Scientist: The target is a DUF2442 domain-containing protein from Bacteroidota.

Its sequence is: MEIEVKKVWFADDHIFIQTVSGEERSHPLKWFPKLLNASIDERESYELSPFGIHWEKLDEDLSFEGFFS

The starting nanobody, numbered sequentially along its chain like the target, is: EVQLVESGGGLVQPGGSLRLSCAASGFNVVAFVMSWVRQAPGKGLEWIGRINFVGSTKYNPSLQSLVTISRDNSKNTLYLQMNSLRAEDTATYYCARREHGPPDELYWGQGTTVTVSS

Structure prediction before any mutation:
């Protein structure tokens, strides 16, 4: 099933996504040391794909489906 | 039900090549970061490499020249091509779906065993 993500943001030491239907999910940044240890500019420098979030410089990838498992 | 089924293992002579397959069901391989790992008898897990959802690959530097990860999205299948096999490559090979969270919740298969006879 396709997950369409409208919004991605960082708050409270978590990374959040919001779907187009309005559902919100998050993960603690401590699960992702590359994101945890990155600057604000590095965290915000990502690319969205149909399947997830890609940080080329950090070499980190988070699938949208992983937020819902 | 999420399942990963590895196949293609067997007995191979040193210097040989082998392609392993990982058939996935219950999810799309293109939607996740997928990895290959191996475990030699009596050893810990060794990371081989991964392919992400944009098709970019990354490998363990010690194995980089010997392995290639690919996928066929129409068959929902991940592949590991191995070349120039040596006795130390004898191991059980697993494909795995990367999870967000504790490592003990990893989805991986039962593995396929490769034996390189010296």
């Amino acid at each position: 099933m396709e997950i369409e993500v409208k919004k991605v943001w960082f708050a409270d030491d978590h990374i959040f996504i919001q779907t187009v239907s309005g559902e919100e999910r998050s993960h603690p940044l401590k699960w992702f040391p590359k994101l945890l240890n990155a600057s604000i500019d590095e965290r915000e420098s990502y690319e969205l794909s149909p399947f997830g979030i890609h940080w080329e410089k950090l070499d980190e990838d988070l699938s949208f489906e992983g937020f819902f498992s | 039900e999420v399942q990963l089924v590895e196949s293609g293992g067997g007995l191979v002579q040193p210097g040989g090549s082998l392609r392993l397959s990982c058939a996935a069901s219950g999810f799309n391989v293109v939607a996740f970061v997928m990895s290959w790992v191996r475990q030699a008898p009596g050893k810990g897990l060794e990371w081989i490499g991964r392919i992400n959802f944009v098709g970019s690959t990354k490998y363990n530097p010690s194995l980089q020249s010997l392995v290639t990860i690919s996928r066929d999205n129409s068959k929902n299948t991940l592949y590991l091509q191995m070349n120039s096999l040596r006795a130390e490559d004898t191991a059980t090979y697993y494909c795995a779906r990367r999870e967000h969270g504790p490592p003990d919740e990893l989805y991986w298969g039962q593995g396929t065993t490769v034996t390189v006879s010296s």

All structures and outcomes here are computed predictions, with no experimental confirmation.

Is the binder predicted to be weaker or stronger with N28→R?

Colleague: Neither, so the starting design stays. In the binder's CDR1, N28 has no stable contact with the target. Arginine forms a salt bridge with target E65 and a hydrogen bond to the backbone of target M1, while binder H100 loses its hydrogen bond to the backbone of target S63. The gains and the loss may cancel.

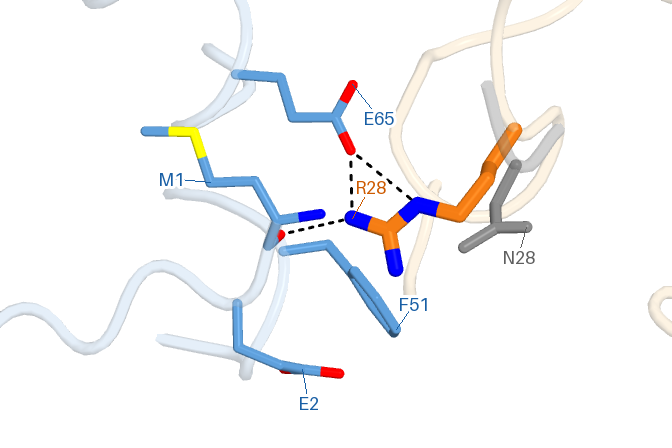
Binder mutation N28→R, with the old side chain gray, the new one orange and target M1, E2, F51 and E65 blue. Each close-up shows one of several predicted models, with close polar atoms joined by dashes; the text follows the consensus of the predictions, so the two can differ.

Scientist: Does V33→N give better predicted affinity than the starting design has?

Colleague: Yes, far better, and it becomes the best design so far. V33, in CDR1, rests against target D61. Asparagine keeps that contact and adds a hydrogen bond to D61, and binder V54 now meets target H54. An amide probably suits this spot because it can donate a hydrogen bond to the aspartate, which valine's side chain cannot.

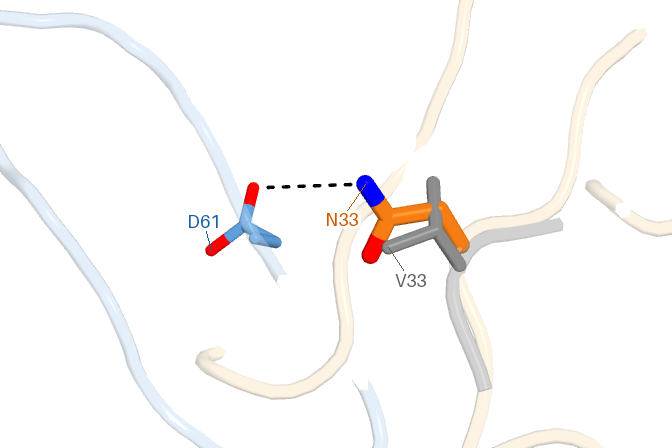
V33→N beside target D61.

Scientist: Would V54→T with H100→S be a step backward?

Colleague: Yes, predicted binding worsens sharply. V54 in CDR2 lies against target H54, while H100 in CDR3 hydrogen-bonds to target H27 and nestles among target F32, L62, S63 and G66. The variant has no reliable placement on the target. Serine may be too small to fill the histidine's space, but the mutations cannot be judged separately.

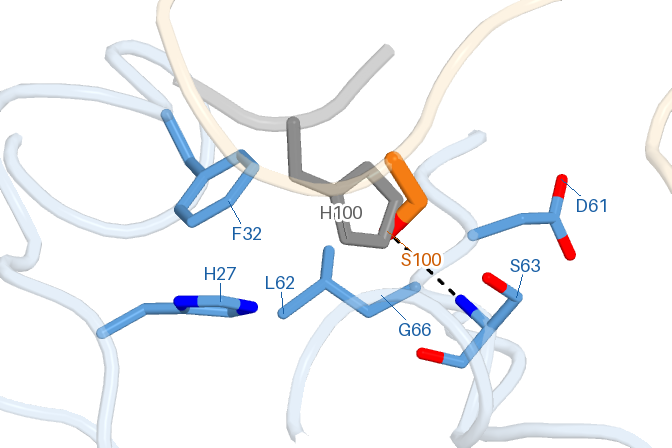
H100→S with target H27, F32, D61, L62, S63 and G66.

Scientist: Does the variant with V54→Q and G101→V enhance binding?

Colleague: No, it greatly reduces predicted binding. Glutamine puts a longer, polar chain where binder V54 meets target H54, and valine adds bulk where G101 in CDR3 grazes target W31. The modelled complex is too uncertain to show new contacts. Losing glycine could restrict the loop's shape, though either mutation may be responsible.

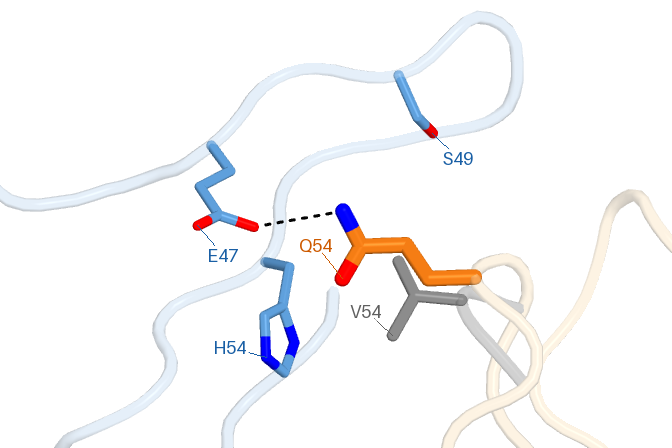
V54→Q with target E47, S49 and H54.

Scientist: Weaker or stronger: the binder with A31→T and P102→L?

Colleague: Much weaker, the prediction says. A31 in CDR1 sits against target F51, and P102 in CDR3 against target W31. Each replacement is larger, and leucine also removes proline's constraint on the backbone. No dependable binding arrangement emerges, so crowding at these aromatic residues is only a possibility.

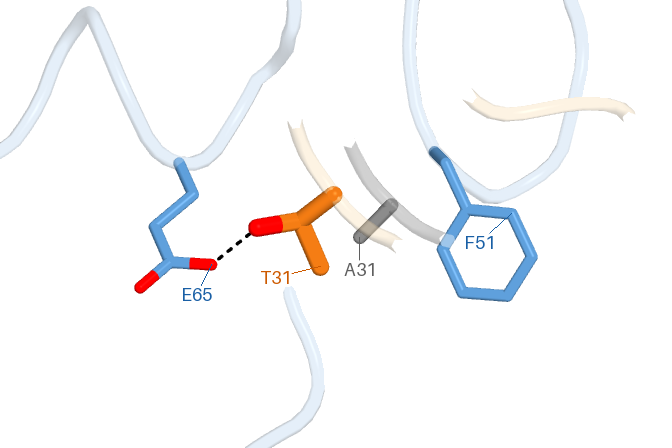
A31→T near target F51 and E65.

Scientist: Do N28→R and P103→G give better affinity than the best design so far has?

Colleague: Yes, better predicted affinity, and both are carried forward. Neither original residue holds a steady contact. Binder R28 now forms salt bridges with target E2 and E65 and leans on target F51, while G103 in CDR3 brushes target W31. Binder A31 gains contact with target E65 and a hydrogen bond from its backbone to target S63, though binder K58 stops packing against target D59.

N28→R alone makes no clear difference in the first round, so glycine may help the binder settle. However, binder N33 is now present too, and the credit cannot be assigned.

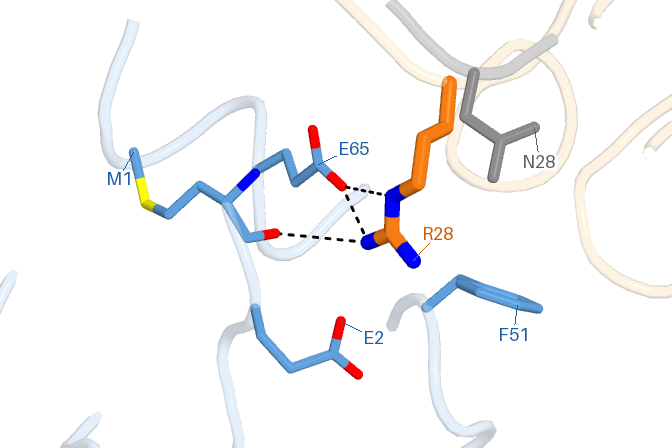
N28→R with target M1, E2, F51 and E65.

Scientist: Would F32→Q with E105→T set the binder back?

Colleague: No, it is a predicted step forward, and both join the best design so far. Binder F32, in CDR1, lies against target S63 and E65, and glutamine trades that for a hydrogen bond to E65. Position 105 in CDR3 has no lasting contact before or after. Binder K58 regains its packing against target D59, and binder A31 gives up its new contacts with target S63 and E65.

An amide may suit the glutamate better than a nonpolar ring does, and removing a negative charge may help near such an acidic surface. This round does not separate those effects.

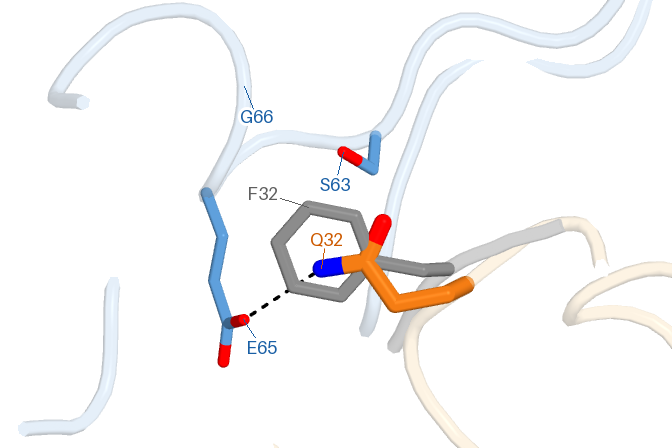
F32→Q with target S63, E65 and G66.

Scientist: Does combining A31→S and F53→L enhance binding?

Colleague: No, computed binding falls steeply. Binder S31 still touches target F51 and adds a hydrogen bond to target E65. F53, in CDR2, spreads across target S49, F51, G52, I53, D61, L62 and S63, whereas leucine reaches only G52, D61 and S63. Binder N33 loses its hold on target D61, and binder N52 loses its hydrogen bond there. The missing ring seems the likelier cause, though serine could contribute.

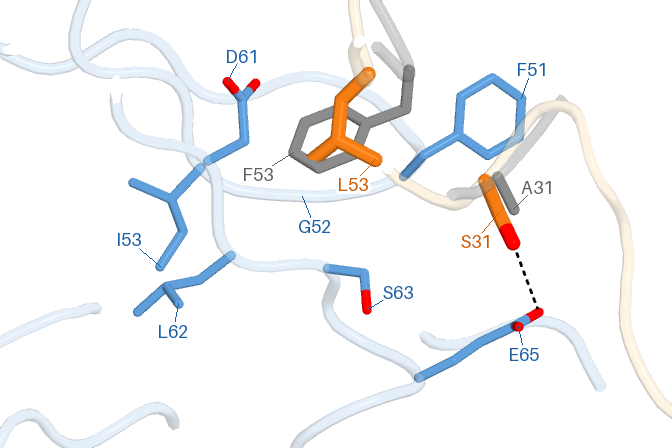
F53→L and A31→S with target F51, G52, I53, D61, L62, S63 and E65.

Scientist: Is the binder weaker or stronger with A31→V and G103→F?

Colleague: Far weaker in the prediction. Binder A31 adjoins target F51, and binder G103 only skims target W31. Larger hydrophobic groups might seem natural partners for those rings, yet the variant cannot be placed with confidence. There may be too little room, or CDR3 may need glycine's flexibility.

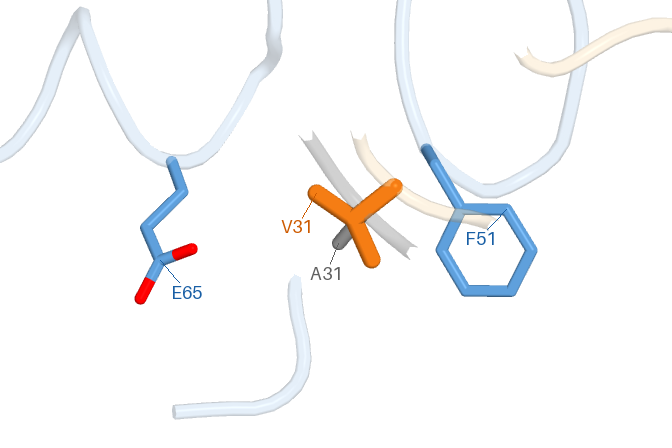
A31→V near target F51 and E65.

Scientist: Does A31→I with R98→K improve affinity over the best design so far?

Colleague: No, expected affinity is much poorer. Isoleucine enlarges the binder residue next to target F51. R98, in CDR3, makes a salt bridge with target E60 and a hydrogen bond to the backbone of target D61. Lysine keeps the charge but lacks arginine's broad hydrogen-bonding group. Either change could matter, and the variant's structure is too doubtful to tell.

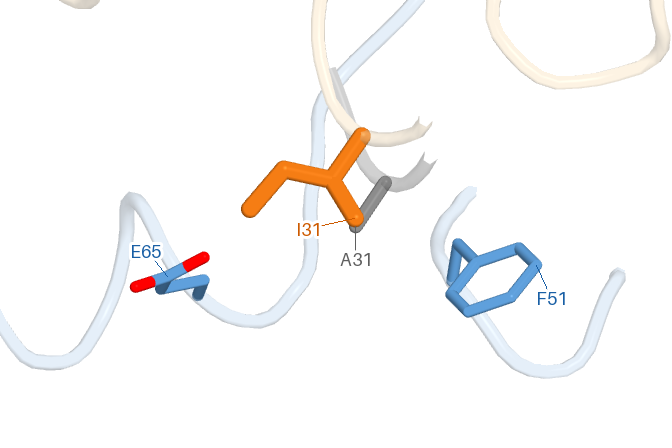
A31→I near target F51 and E65.

Scientist: Would F53→T with G103→R be a step backward?

Colleague: Yes, a large one for predicted binding. Binder T53 touches target F51, D61 and S63 and hydrogen-bonds to D61 through side chain and backbone, but loses the ring's contacts with target S49, G52, I53 and L62. Binder R103 finds no steady partner, where glycine lightly touches target W31.

Binder N33 gains a hydrogen bond to the backbone of target D61, while binder N52 loses its bond to that residue and binder K58 its packing against target D59. The added polar contacts apparently cannot make up for the losses.

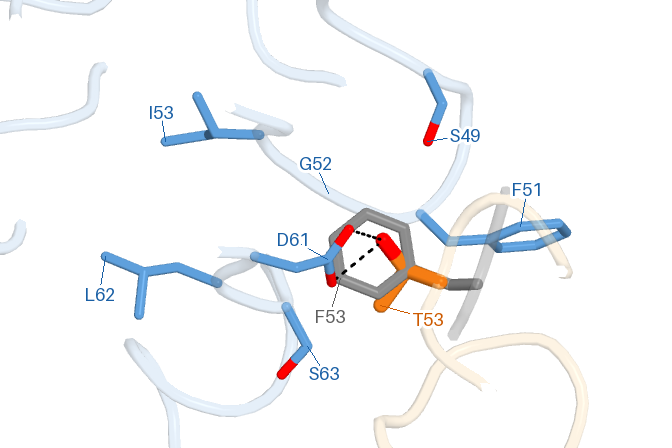
F53→T with target S49, F51, G52, I53, D61, L62 and S63.

Scientist: Does the variant carrying R28→V and F53→W enhance binding?

Colleague: No, modelled binding is greatly reduced. Valine cannot keep the salt bridge between binder R28 and target E65, and tryptophan may be too large for the surface around target G52 and I53 that binder F53 covers. Both are inferences, since no trustworthy pose comes out.

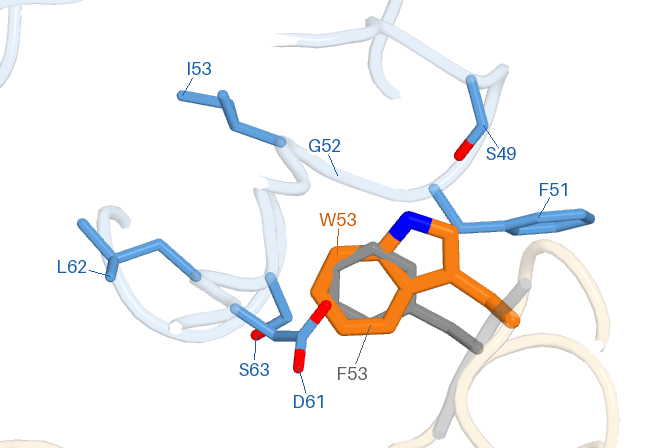
F53→W with target S49, F51, G52, I53, D61, L62 and S63.

Scientist: Weaker or stronger with H100→R alone?

Colleague: Much weaker, as predicted. Binder H100 fits among target H27, F32, L62, S63, G66 and F67, hydrogen-bonding to H27 and the backbones of S63 and G66. Of these, arginine keeps only the packing against F32 and L62. It forms a salt bridge with target E60, but binder R98 loses its own bridge to E60 and its bond to the backbone of target D61. Binder N33 also stops packing against D61.

New contacts from binder N52 to target H54 and from binder V54 to target E47 do not compensate. Histidine's compact polar ring seems to fit here, while arginine may compete with a neighbor for the same acid.

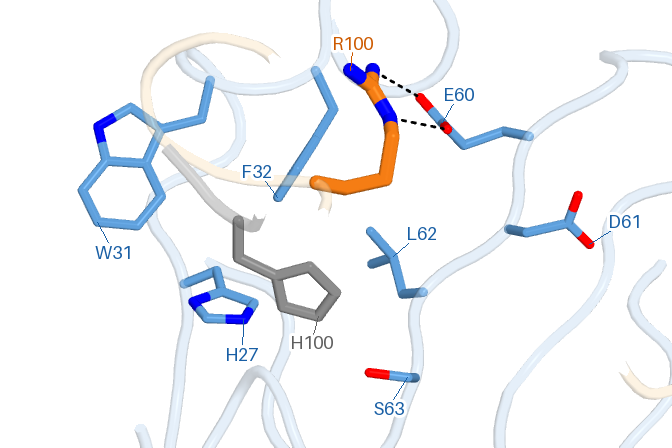
H100→R with target H27, W31, F32, E60, D61, L62 and S63.

Scientist: Does F53→L by itself give better affinity than the best design so far has?

Colleague: No, far poorer predicted affinity. Leucine retains target F51, G52, D61, L62 and S63 but no longer reaches S49 or I53, and binder N33 and N52 lose their hydrogen bonds to target D61. So this mutation is enough for a large loss without A31→S. The phenylalanine ring may both cover the surface and hold nearby polar groups in position.

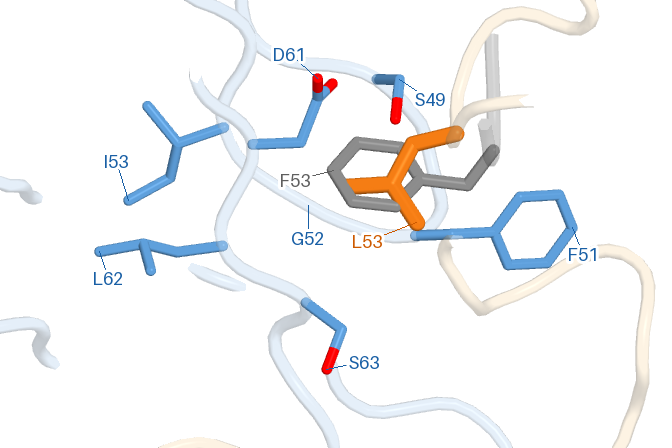
F53→L with target S49, F51, G52, I53, D61, L62 and S63.

Scientist: Would pairing A31→V with F53→W be a setback?

Colleague: Yes, computed binding gets much worse. The pair adds bulk where binder A31 meets target F51 and across the adjoining patch under binder F53, and the binder's position becomes uncertain. Each mutation also appears in an earlier unfavorable pair, which suggests limited space, but neither is tested alone.

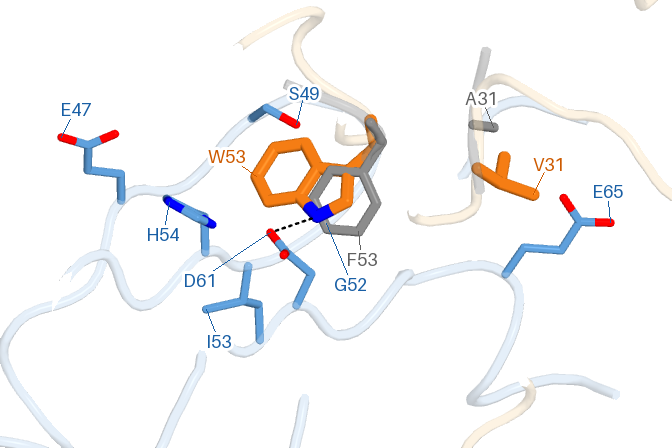
F53→W and A31→V with target E47, S49, G52, I53, H54, D61 and E65.

Scientist: Does G101→A enhance binding to the target?

Colleague: No, it sharply reduces predicted binding. Binder G101 makes only glancing contact with target W31, yet adding a methyl group leaves no convincing pose. So slight a contact does not explain the loss. Glycine may permit a backbone shape or a close approach that seats the neighboring H100, which would also fit the round containing G101→V.

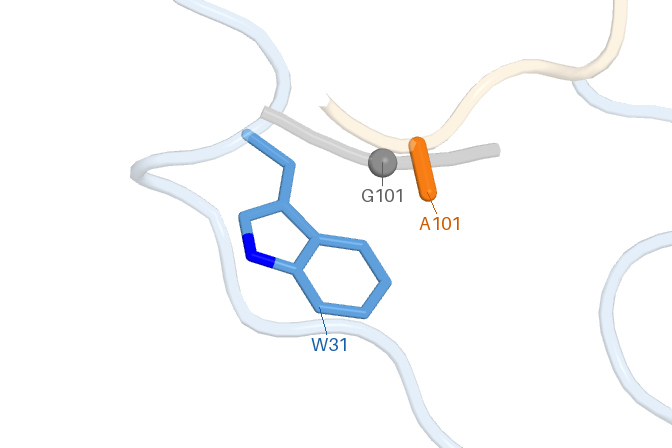
G101→A beside target W31.

Scientist: Is binding weaker or stronger with R28→K and R50→H?

Colleague: It is predicted to be far weaker. Binder R28 has a salt bridge with target E65, but lysine holds no stable contact despite its charge. In CDR2, R50 has a salt bridge with target D59, which histidine replaces with a hydrogen bond. Arginine's reach may matter at either site, and its charge at position 50, but their shares are unknown.

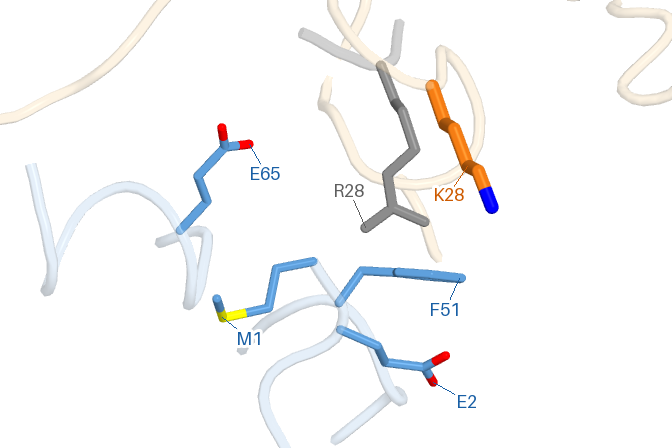
R28→K with target M1, E2, F51 and E65.

Scientist: Do K58→T and G101→N give better affinity than the best design so far has?

Colleague: No, modelled affinity is much poorer. K58, in CDR2, lies against target D59 and forms a salt bridge that threonine cannot make, while asparagine replaces the binder glycine next to target W31. The resulting complex is too uncertain to read. Given G101→A, losing glycine could suffice, so the cost of K58→T remains open.

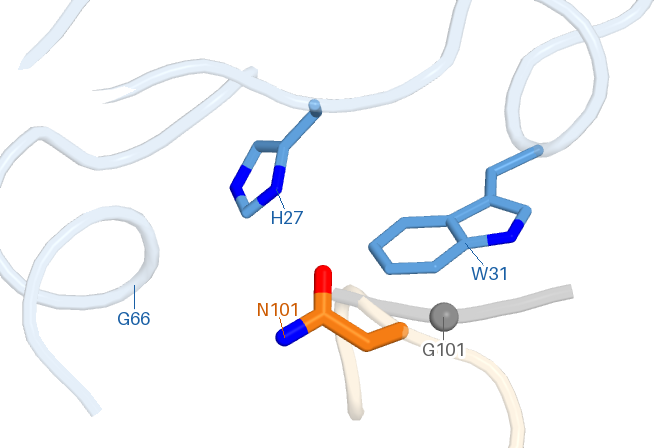
G101→N with target H27, W31 and G66.

Scientist: Which design is best overall?

Colleague: The one carrying N28→R, F32→Q, V33→N, P103→G and E105→T. It is predicted to bind far better than the start, with a confidently modelled interface.

Its sequence is: EVQLVESGGGLVQPGGSLRLSCAASGFRVVAQNMSWVRQAPGKGLEWIGRINFVGSTKYNPSLQSLVTISRDNSKNTLYLQMNSLRAEDTATYYCARREHGPGDTLYWGQGTTVTVSS

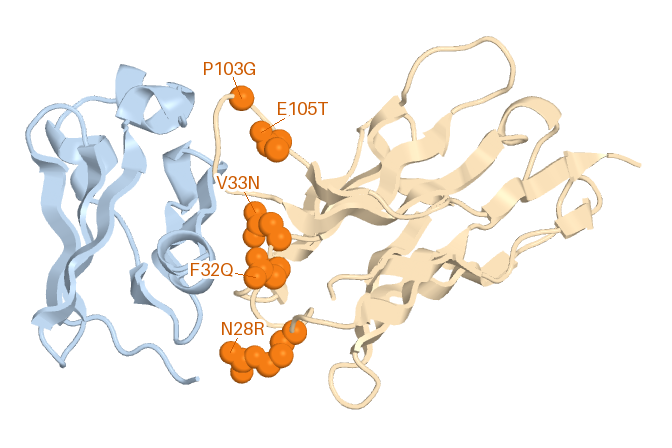
The whole final complex, with the target pale blue, the binder pale orange and side chains that differ from the start as orange spheres.

Scientist: What does this target want from a binder?

Colleague: The predictions favor a core of closely fitting rings: binder F53 over target S49, F51 to I53 and D61 to S63, and binder H100 among target H27, F32, L62, S63, G66 and F67.

Around them, they favor hydrogen-bond donors and positive charges facing the target's acids. Binder N33, the clearest single gain, joins binder N52 at target D61. Binder R28 and Q32 meet target E65, binder R50 and K58 meet target D59, and binder R98 meets target E60, though support for these comes from contacts and paired mutations. Compact nonpolar residues complete the interface, with binder V30 and A31 against target F51, V54 against target H54 and P102 against target W31.

The predictions argue most directly against replacing binder F53, H100 or G101. Enlarging binder A31 or giving up salt bridges also looks unfavorable, but is seen only alongside other changes. A new hydrogen bond or salt bridge is not expected to pay if it costs the packing of the central rings.